Target, a DUF2487 domain-containing protein from Bacilli: MNFIVKDVEQFQAQKQFIDTAIVPLVHLDFSDQGMKQSSSASEYLMTLTNFIEQQFKGRLLLFPPFSYTMGSKSDTMPATLEKELKEAGFKAVVFITCDHSWTEYKEYLNIIWLPAIPLESMDQAVKQRILEDQLKQVIPTFTKIWI

Starting design, a 73-residue helical minibinder: SPNLTKPEFIREKLAVVDKLAAQIAAVAASGGSDAELDEVLALFRKAHRFLVEDPGATEEGELHIAYVNEKYQ

Folding the sequences together gives this model.
Amino acid sequence: MNFIVKDVEQFQAQKQFIDTAIVPLVHLDFSDQGMKQSSSASEYLMTLTNFIEQQFKGRLLLFPPFSYTMGSKSDTMPATLEKELKEAGFKAVVFITCDHSWTEYKEYLNIIWLPAIPLESMDQAVKQRILEDQLKQVIPTFTKIWI
Amino acid sequence: SPNLTKPEFIREKLAVVDKLAAQIAAVAASGGSDAELDEVLALFRKAHRFLVEDPGATEEGELHIAYVNEKYQ
């Protein structure tokens, strides 16, 4: 499920089955030196989170990325999002990010940190293989949450 | 015993992760063999596992840093 009207209507009808929210956390760097790297990381994270959603179709709702700069970052915003999403009926909220600084909060929040891989230069077969490898890194987190 | 403090170890592992991510893309772009890609991915997963498990600086972890830095200068 994605955060679009058709899928939200299905979520509202089937909250007992569609019970897990995925929230990507995307750092944006607008500097001349950082824009390409942060766009590559964003592309990797969006590609991976779409792939994860497809693998667990019928249980996950993938939200639009929460994007921030160094100057606009709120260290308390993920906790607020988790609270509001749980109040909306999600049993679990999982944050996925390429920004290692969020791992400071892993004791209180479900944080999946994955180092970015520059997928933009890869052909489809290699990209698919990398995504399958990276999926193996996230499965244990979802298994633990759903037990 | 390890030579790095925990913050130094984390910084060095993050740098190694970035180097390995670039190497994955380089192997993919050059049409490298499945074996070459498997090797870089294994090193990448090891660096990632150390950072996720957060065991502090270990001798194994420092040897991995040195190996990657020597191999992929």

The site ran from the target's His100 and Lys106, across a strand bearing Trp113 and a hydrophobic loop with Pro115, Ile117 and Met122, to a helix presenting Arg129, Ile130 and Asp133. The binder's first two helices lay against it. Below, residues numbered 100 or higher are the target's, and the others are the binder's unless stated. All structures and outcomes here were predicted by a model, and none was measured.

## Step 1

The first variant combined Ile24→Phe + Asp34→Ala + Asp38→Arg + Arg45→Tyr. Ile24 had rested against Ile117, both aspartates had formed salt bridges with Arg129, and Arg45 had paired with Asp133.

Predicted binding fell far below that of the start, and no reliable complex emerged. Removing these charge pairs while putting a positive side chain near Arg129 was a plausible cause.

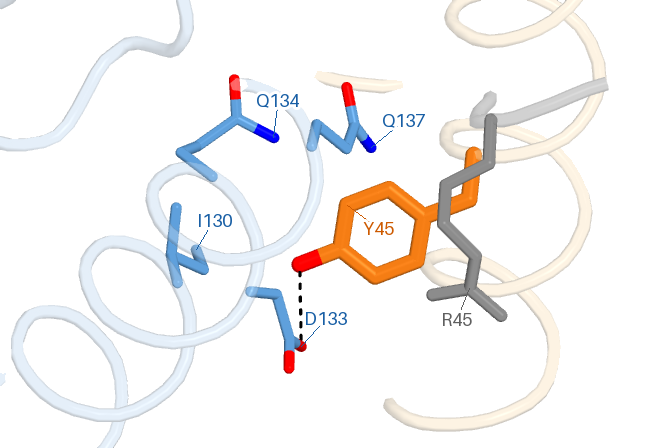
Arg45→Tyr near Asp133 and Gln137, with the old side chain gray, the new one orange and target residues blue. Only one of the repeated predictions is pictured each time, with dashes for its possible hydrogen bonds; the text follows the consensus of the predictions, so the two can differ.

## Step 2

Next came Ala21→Glu + Ile24→Met + Phe44→Tyr + His48→Phe. The first three positions had bordered Ile117, while His48 had hydrogen-bonded to the backbone of Trp113.

The variant scored far below the start and could not be placed with confidence. Phenylalanine cannot make that hydrogen bond, and glutamate may have suited the hydrophobic loop poorly.

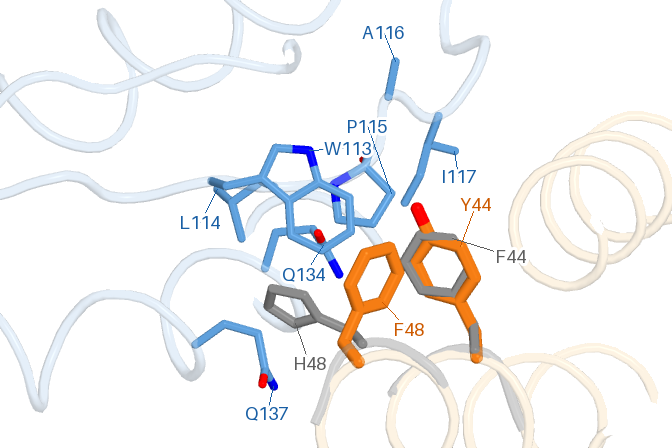
His48→Phe and Phe44→Tyr, overlaid on the earlier pose, with Trp113, Pro115 and Ile117.

## Step 3

Asn3→Thr + His48→Arg changed a loop residue with no lasting target contact and the helix 2 histidine lying against Trp113 and Pro115.

Predicted affinity was higher, and this design became the current lead. Arg48 kept the backbone hydrogen bond and both packing partners, and also reached Leu114. Its longer side chain probably covered the strand better, although it was not tested apart from Thr3.

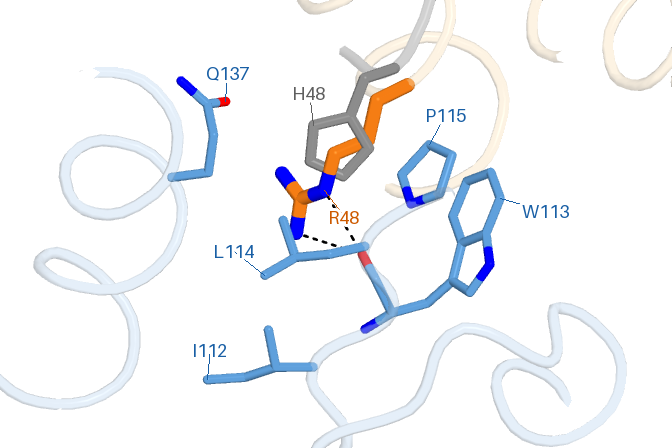
His48→Arg beside Trp113, Leu114 and Pro115.

## Step 4

In Pro7→Glu + Lys13→Gly + Phe44→Leu + Glu53→Ser, only Phe44 had steadily touched the target, at Pro115 and Ile117.

The combination was predicted to bind better, and all four substitutions entered the current lead. Leu44 held the same partners, Ser53 brushed Lys106, and Ile10 now met His100. A smaller hydrophobic residue at 44 may have let the helices settle, but the gain could not be assigned to one change.

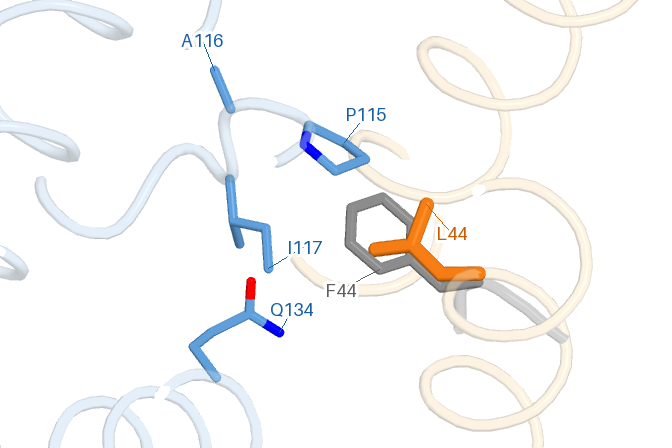
Phe44→Leu beside Pro115 and Ile117.

## Step 5

Ala21→Val + Asp38→Tyr replaced a helix 1 alanine that grazed Ala116 through Pro118 and one of the acids paired with Arg129.

Predicted binding was essentially unchanged, and neither was kept. Val21 nestled against Ile117 and Pro118, and Tyr38 and Leu37 lay against Arg129. The new packing may have offset the loss of the salt bridge and of Ile24's contact with Ile117.

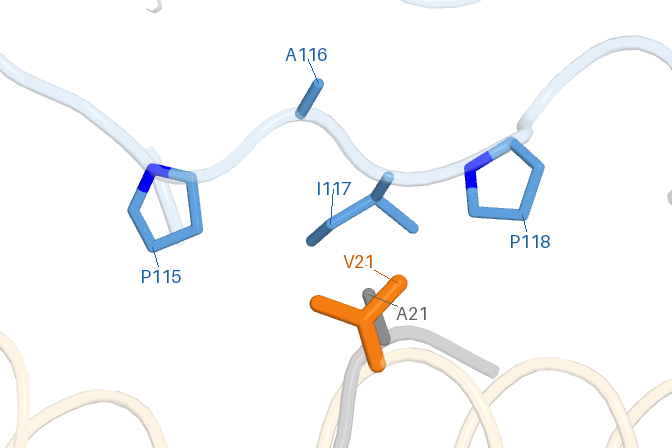
Ala21→Val beside Ile117 and Pro118.

## Step 6

This step made Ile10→Val + Asp18→Gln + Leu37→Tyr + Arg48→Leu. Ile10 had met His100, and Arg48 had bonded to the Trp113 backbone. Asp18 had only skimmed the target's Gln37, as the binder's Leu37 had Val126 and Arg129.

The result scored far below the current lead. The binder shifted, with Leu48 against Pro115 and Ile117 and Gln18 bonded to the Ala116 backbone, while several earlier helix 1 contacts disappeared. Losing the hydrogen bond at 48 likely released the binder from the strand.

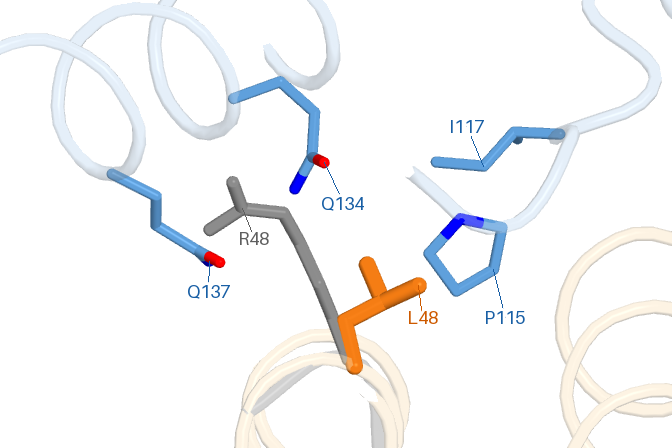
Arg48→Leu near Pro115 and Ile117, with the old binder overlaid on the new pose.

## Step 7

Ile24→Thr + Asp38→Gln + Arg45→Tyr + Leu51→Trp altered residues that had engaged Ile117, Arg129, Asp133 and Trp113, respectively.

Predicted affinity was much lower. Thr24 still reached Ile117, but the salt bridges from 38 and 45 were gone, and Trp51 did not pack against Trp113. These losses along helix 2 probably added up.

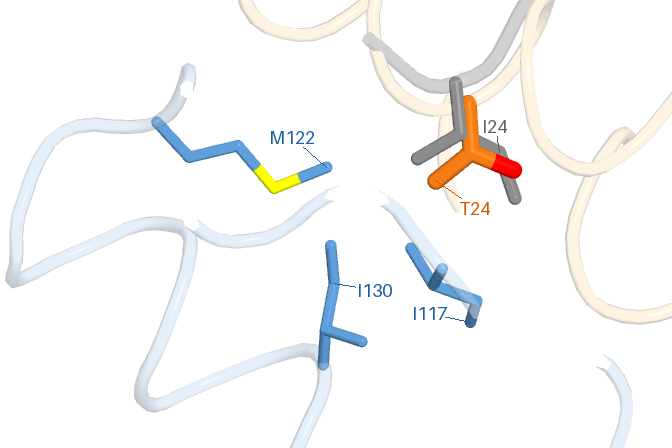
Ile24→Thr among Ile117, Met122 and Ile130.

## Step 8

Arg45→Asn + Leu51→Tyr + Val52→Gln all fell in helix 2. Arg45 had paired with Asp133, and the other two side chains had leaned on Trp113.

The variant scored about level with the current lead, which was retained. Asn45 hydrogen-bonded to Asp133 and Gln134, and Tyr51 stayed on Trp113, while Gln52 kept only its backbone bond to Lys106. Neutral hydrogen bonds apparently could stand in for the salt bridge.

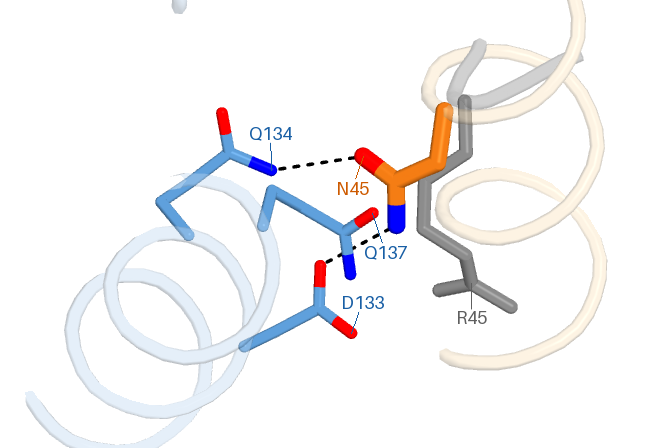
Arg45→Asn beside Asp133, Gln134 and Gln137.

## Step 9

Leu37→Arg + Val52→Leu changed opposite ends of helix 2. Leu37 had lightly touched Val126 and Arg129, and Val52 had contacted Trp113 and Lys106.

Predicted binding was sharply reduced, leaving no dependable pose to inspect. Repulsion between Arg37 and Arg129 was a reasonable suspect, though the larger Leu52 could have contributed.

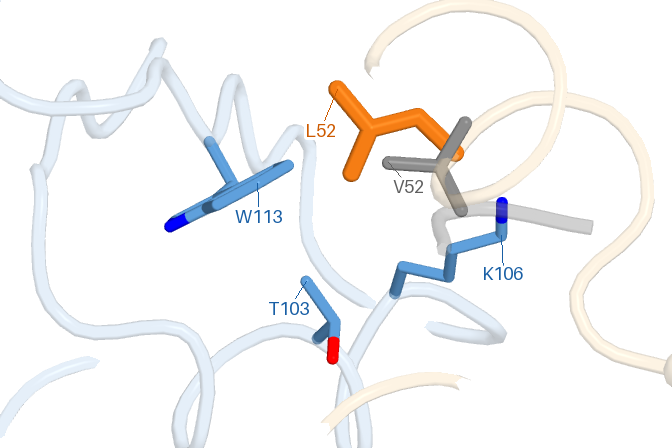
Val52→Leu near Thr103, Lys106 and Trp113.

## Step 10

The next set was Ala21→Ile + Leu44→Pro + Val52→Ala. Ala21 had grazed the target loop, Leu44 had covered Pro115 and Ile117, and Val52 had rested on Trp113.

Together they were predicted to destabilize the complex. Ile21 gained packing along the loop, but Pro44 made no steady contact, Ala52 fell short of Trp113, and Arg48 lost Pro115. Proline, which lacks a backbone NH, may also have distorted helix 2.

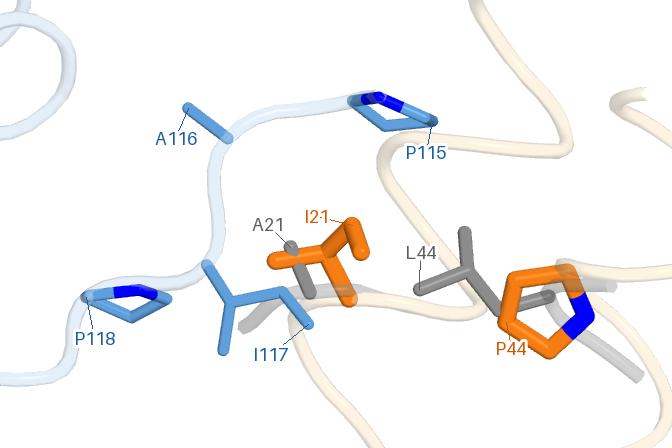
Ala21→Ile and Leu44→Pro beside Pro115, Ile117 and Pro118.

## Step 11

With Val17→Ala + Ser53→Glu + His64→Phe, the main contact involved was Val17's with Pro115. Ser53 had only brushed Lys106, and His64 in helix 3 had no steady partner.

Predicted affinity hardly moved, and the set was not adopted. Ala17 touched Pro115 faintly, while the other two positions behaved as before, suggesting that valine's extra bulk contributed little.

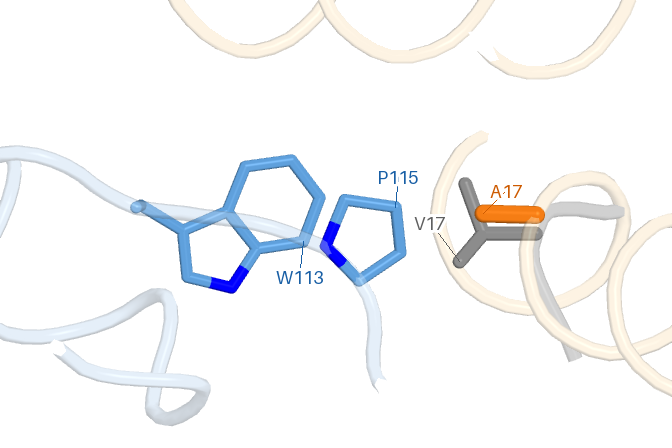
Val17→Ala near Trp113 and Pro115.

## Step 12

Leu37→Gln + Leu41→Phe + Arg48→Ile ran along helix 2. Leu37 had skimmed Arg129, Leu41 had sat against Ile130 and Asp133, and Arg48 had held the strand at Trp113.

This design was predicted to bind much worse. Gln37 hydrogen-bonded to Arg129 and Phe41 met Arg129 and Ile130, but Ile48 left the strand. The binder shifted, separating Ile24 from Ile117 and Ala28 from Met122. The resemblance to step 6 suggested that the hydrogen bond at 48 helped set the pose.

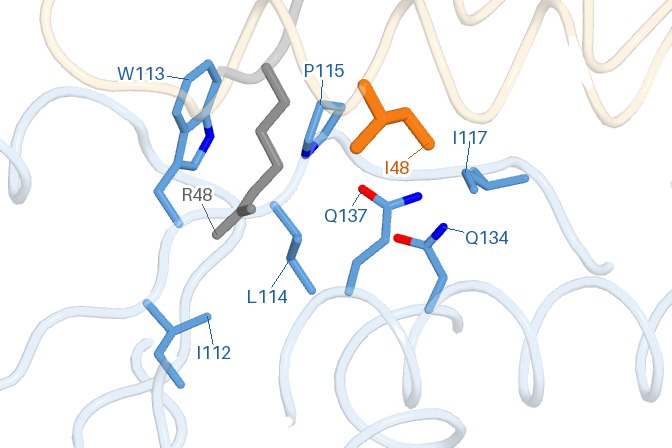
Arg48→Ile with Trp113, Pro115 and Gln137.

## Step 13

Ile24→Met + Leu41→Tyr + Ser53→Tyr replaced residues that had touched Ile117, Ile130 and, faintly, Lys106.

The variant scored below the current lead. Tyr41 hydrogen-bonded to Asp133 and Gln134, and Met24 reached Met122, yet packing was lost between Ala28 and Met122, Asp34 and Arg129, and Leu44 and Ile117. The longer side chains may have made their contacts at their neighbours' expense.

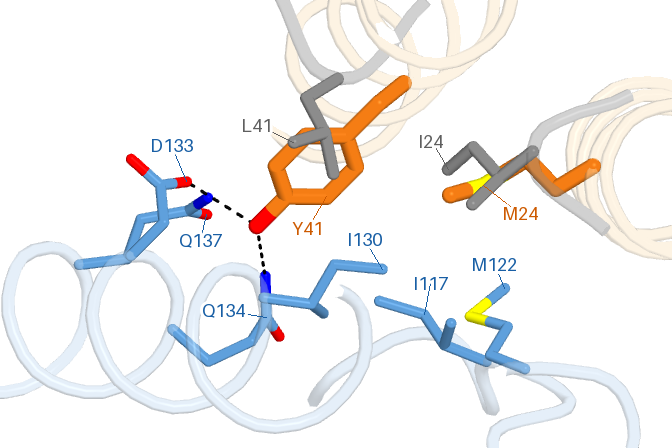
Leu41→Tyr and Ile24→Met among Ile117, Met122, Ile130, Asp133 and Gln134.

## Step 14

Leu41→Arg + Arg48→His exchanged the leucine on Ile130 for a charged residue and restored the original histidine opposite Trp113.

A large drop in predicted affinity followed. Arg41 formed a salt bridge with Asp133 but sat close to the positive Arg129. His48 bonded to the Pro115 backbone, Gln134 and Gln137 instead of Trp113, and Val52 lost its bond to Lys106. Charge and bulk at 41 may have pushed helix 2 out of place.

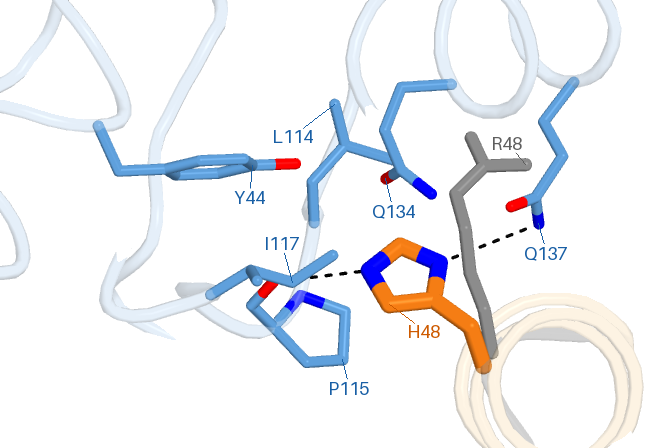
Arg48→His near Pro115, Gln134 and Gln137, with the old binder overlaid on the new pose.

## Step 15

This step combined Ile10→Tyr + Leu14→Trp + Arg45→Lys + Leu51→Ala. The three aliphatic residues had together covered His100 and Trp113, and Arg45 had paired with Asp133.

Predicted binding was greatly reduced. Trp14 and Ala51 still met Trp113, but Tyr10 lost His100, as did the backbone of residue 51, and Lys45 made no salt bridge. Looser contact at both His100 and Asp133 was a likely explanation.

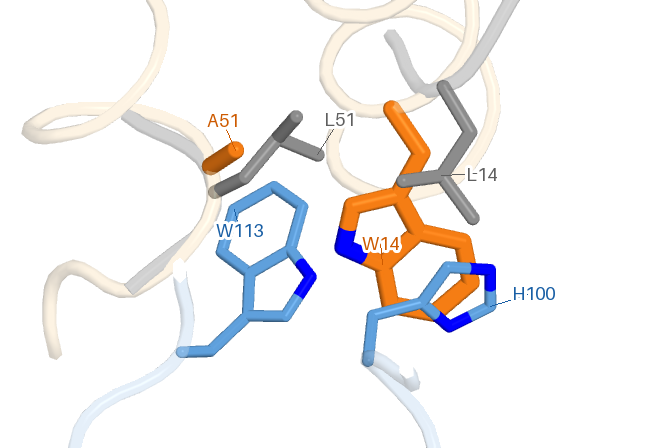
Leu14→Trp and Leu51→Ala beside His100 and Trp113.

## Step 16

Leu44→Phe + Arg48→His returned two positions to their starting residues. Leu44 had lain on Pro115 and Ile117, and Arg48 had spanned Trp113 through Pro115.

Predicted affinity was lower. The contacts persisted, including the hydrogen bond, except for the one with Leu114. This supported the value of Leu44 and Arg48 as a pair, and the steeper fall in step 14 hinted that Arg41 had carried its own cost.

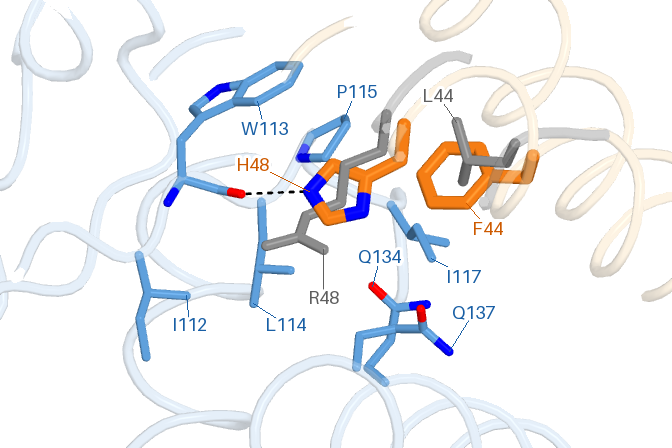
Arg48→His and Leu44→Phe along Trp113, Leu114, Pro115 and Ile117.

## Step 17

Val17→Ala + Leu43→Asp + Gly56→Leu revisited the valine on Pro115. Neither Leu43 in helix 2 nor Gly56 in the following loop had steadily touched the target.

Predicted binding improved, making this the current lead. Ala17 rested on Pro115, and Asp43 and Leu56 remained outside the interface, so the contacts did not explain the gain. Since Ala17 had been part of a neutral set in step 11, an indirect effect of the other two was possible.

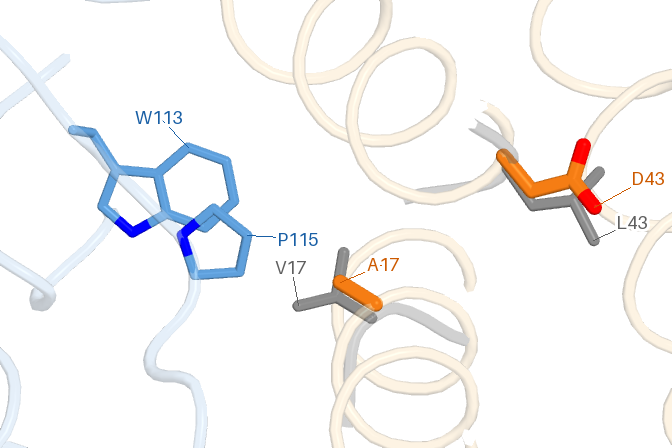
Val17→Ala and Leu43→Asp, shown with Trp113 and Pro115.

## Step 18

Ala21→Trp + Leu41→Trp + Asp54→Gly changed the alanine bordering Ile117, the leucine on Ile130, and a loop acid near the similarly charged Glu107.

The variant scored far below the current lead and yielded no trustworthy pose. Two tryptophans probably overfilled the space around Ile117 and Ile130, outweighing any relief of repulsion at 54.

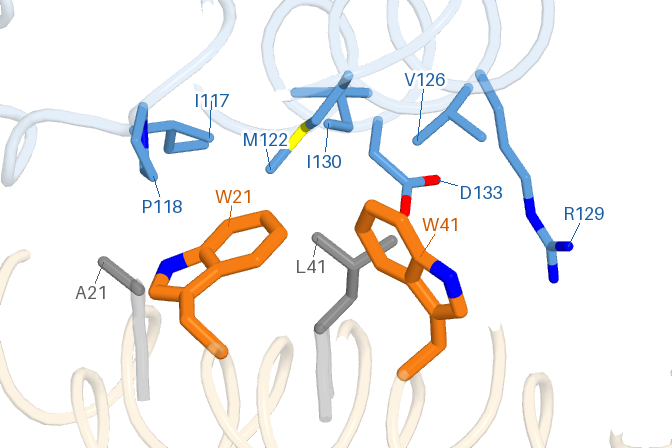
Leu41→Trp and Ala21→Trp among Ile117, Pro118, Arg129 and Ile130.

## The resulting design

The best design came from step 17 and was predicted to bind far better than the start. It carried Asn3→Thr + Pro7→Glu + Lys13→Gly + Val17→Ala + Leu43→Asp + Phe44→Leu + His48→Arg + Glu53→Ser + Gly56→Leu, and its interface was modelled with confidence.

Final sequence: SPTLTKEEFIREGLAVADKLAAQIAAVAASGGSDAELDEVLADLRKARRFLVSDPLATEEGELHIAYVNEKYQ

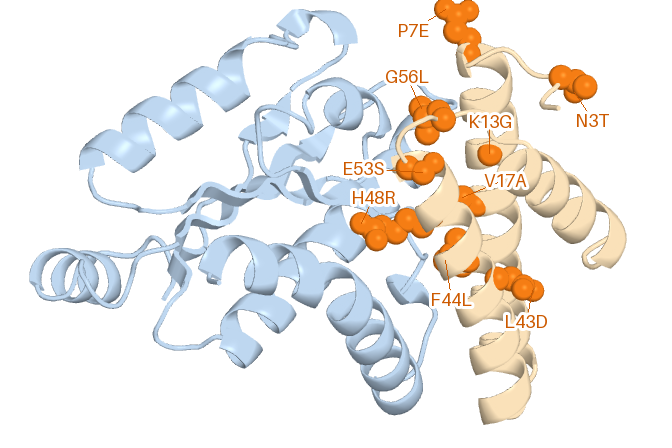
The whole final complex, with the target pale blue, the binder pale orange and side chains that differ from the start as orange spheres.

## What the predictions favored

Substitutions always came in groups, so preferences at single positions are inferences. At the centre, the predictions favored Arg48, bonded to the Trp113 backbone and lying along the strand, together with Leu44 on Pro115 and Ile117. Around them they favored small or medium hydrophobic side chains: Ile10, Leu14, Leu51 and Val52 around His100 and Trp113, Ala17 on Pro115, Ile24 and Leu41 on Ile130, and Ala28 on Met122.

Against the target helix, they favored acids at 34 and 38 facing Arg129, although tyrosine at 38 was tolerated, and a polar link from 45 to Asp133, which arginine or asparagine supplied. The features to avoid, judging by the variants with lower predicted affinity, were a nonpolar residue at 48, proline at 44, positive charge near Arg129 at 37, 38 or 41, and aromatic bulk at 41.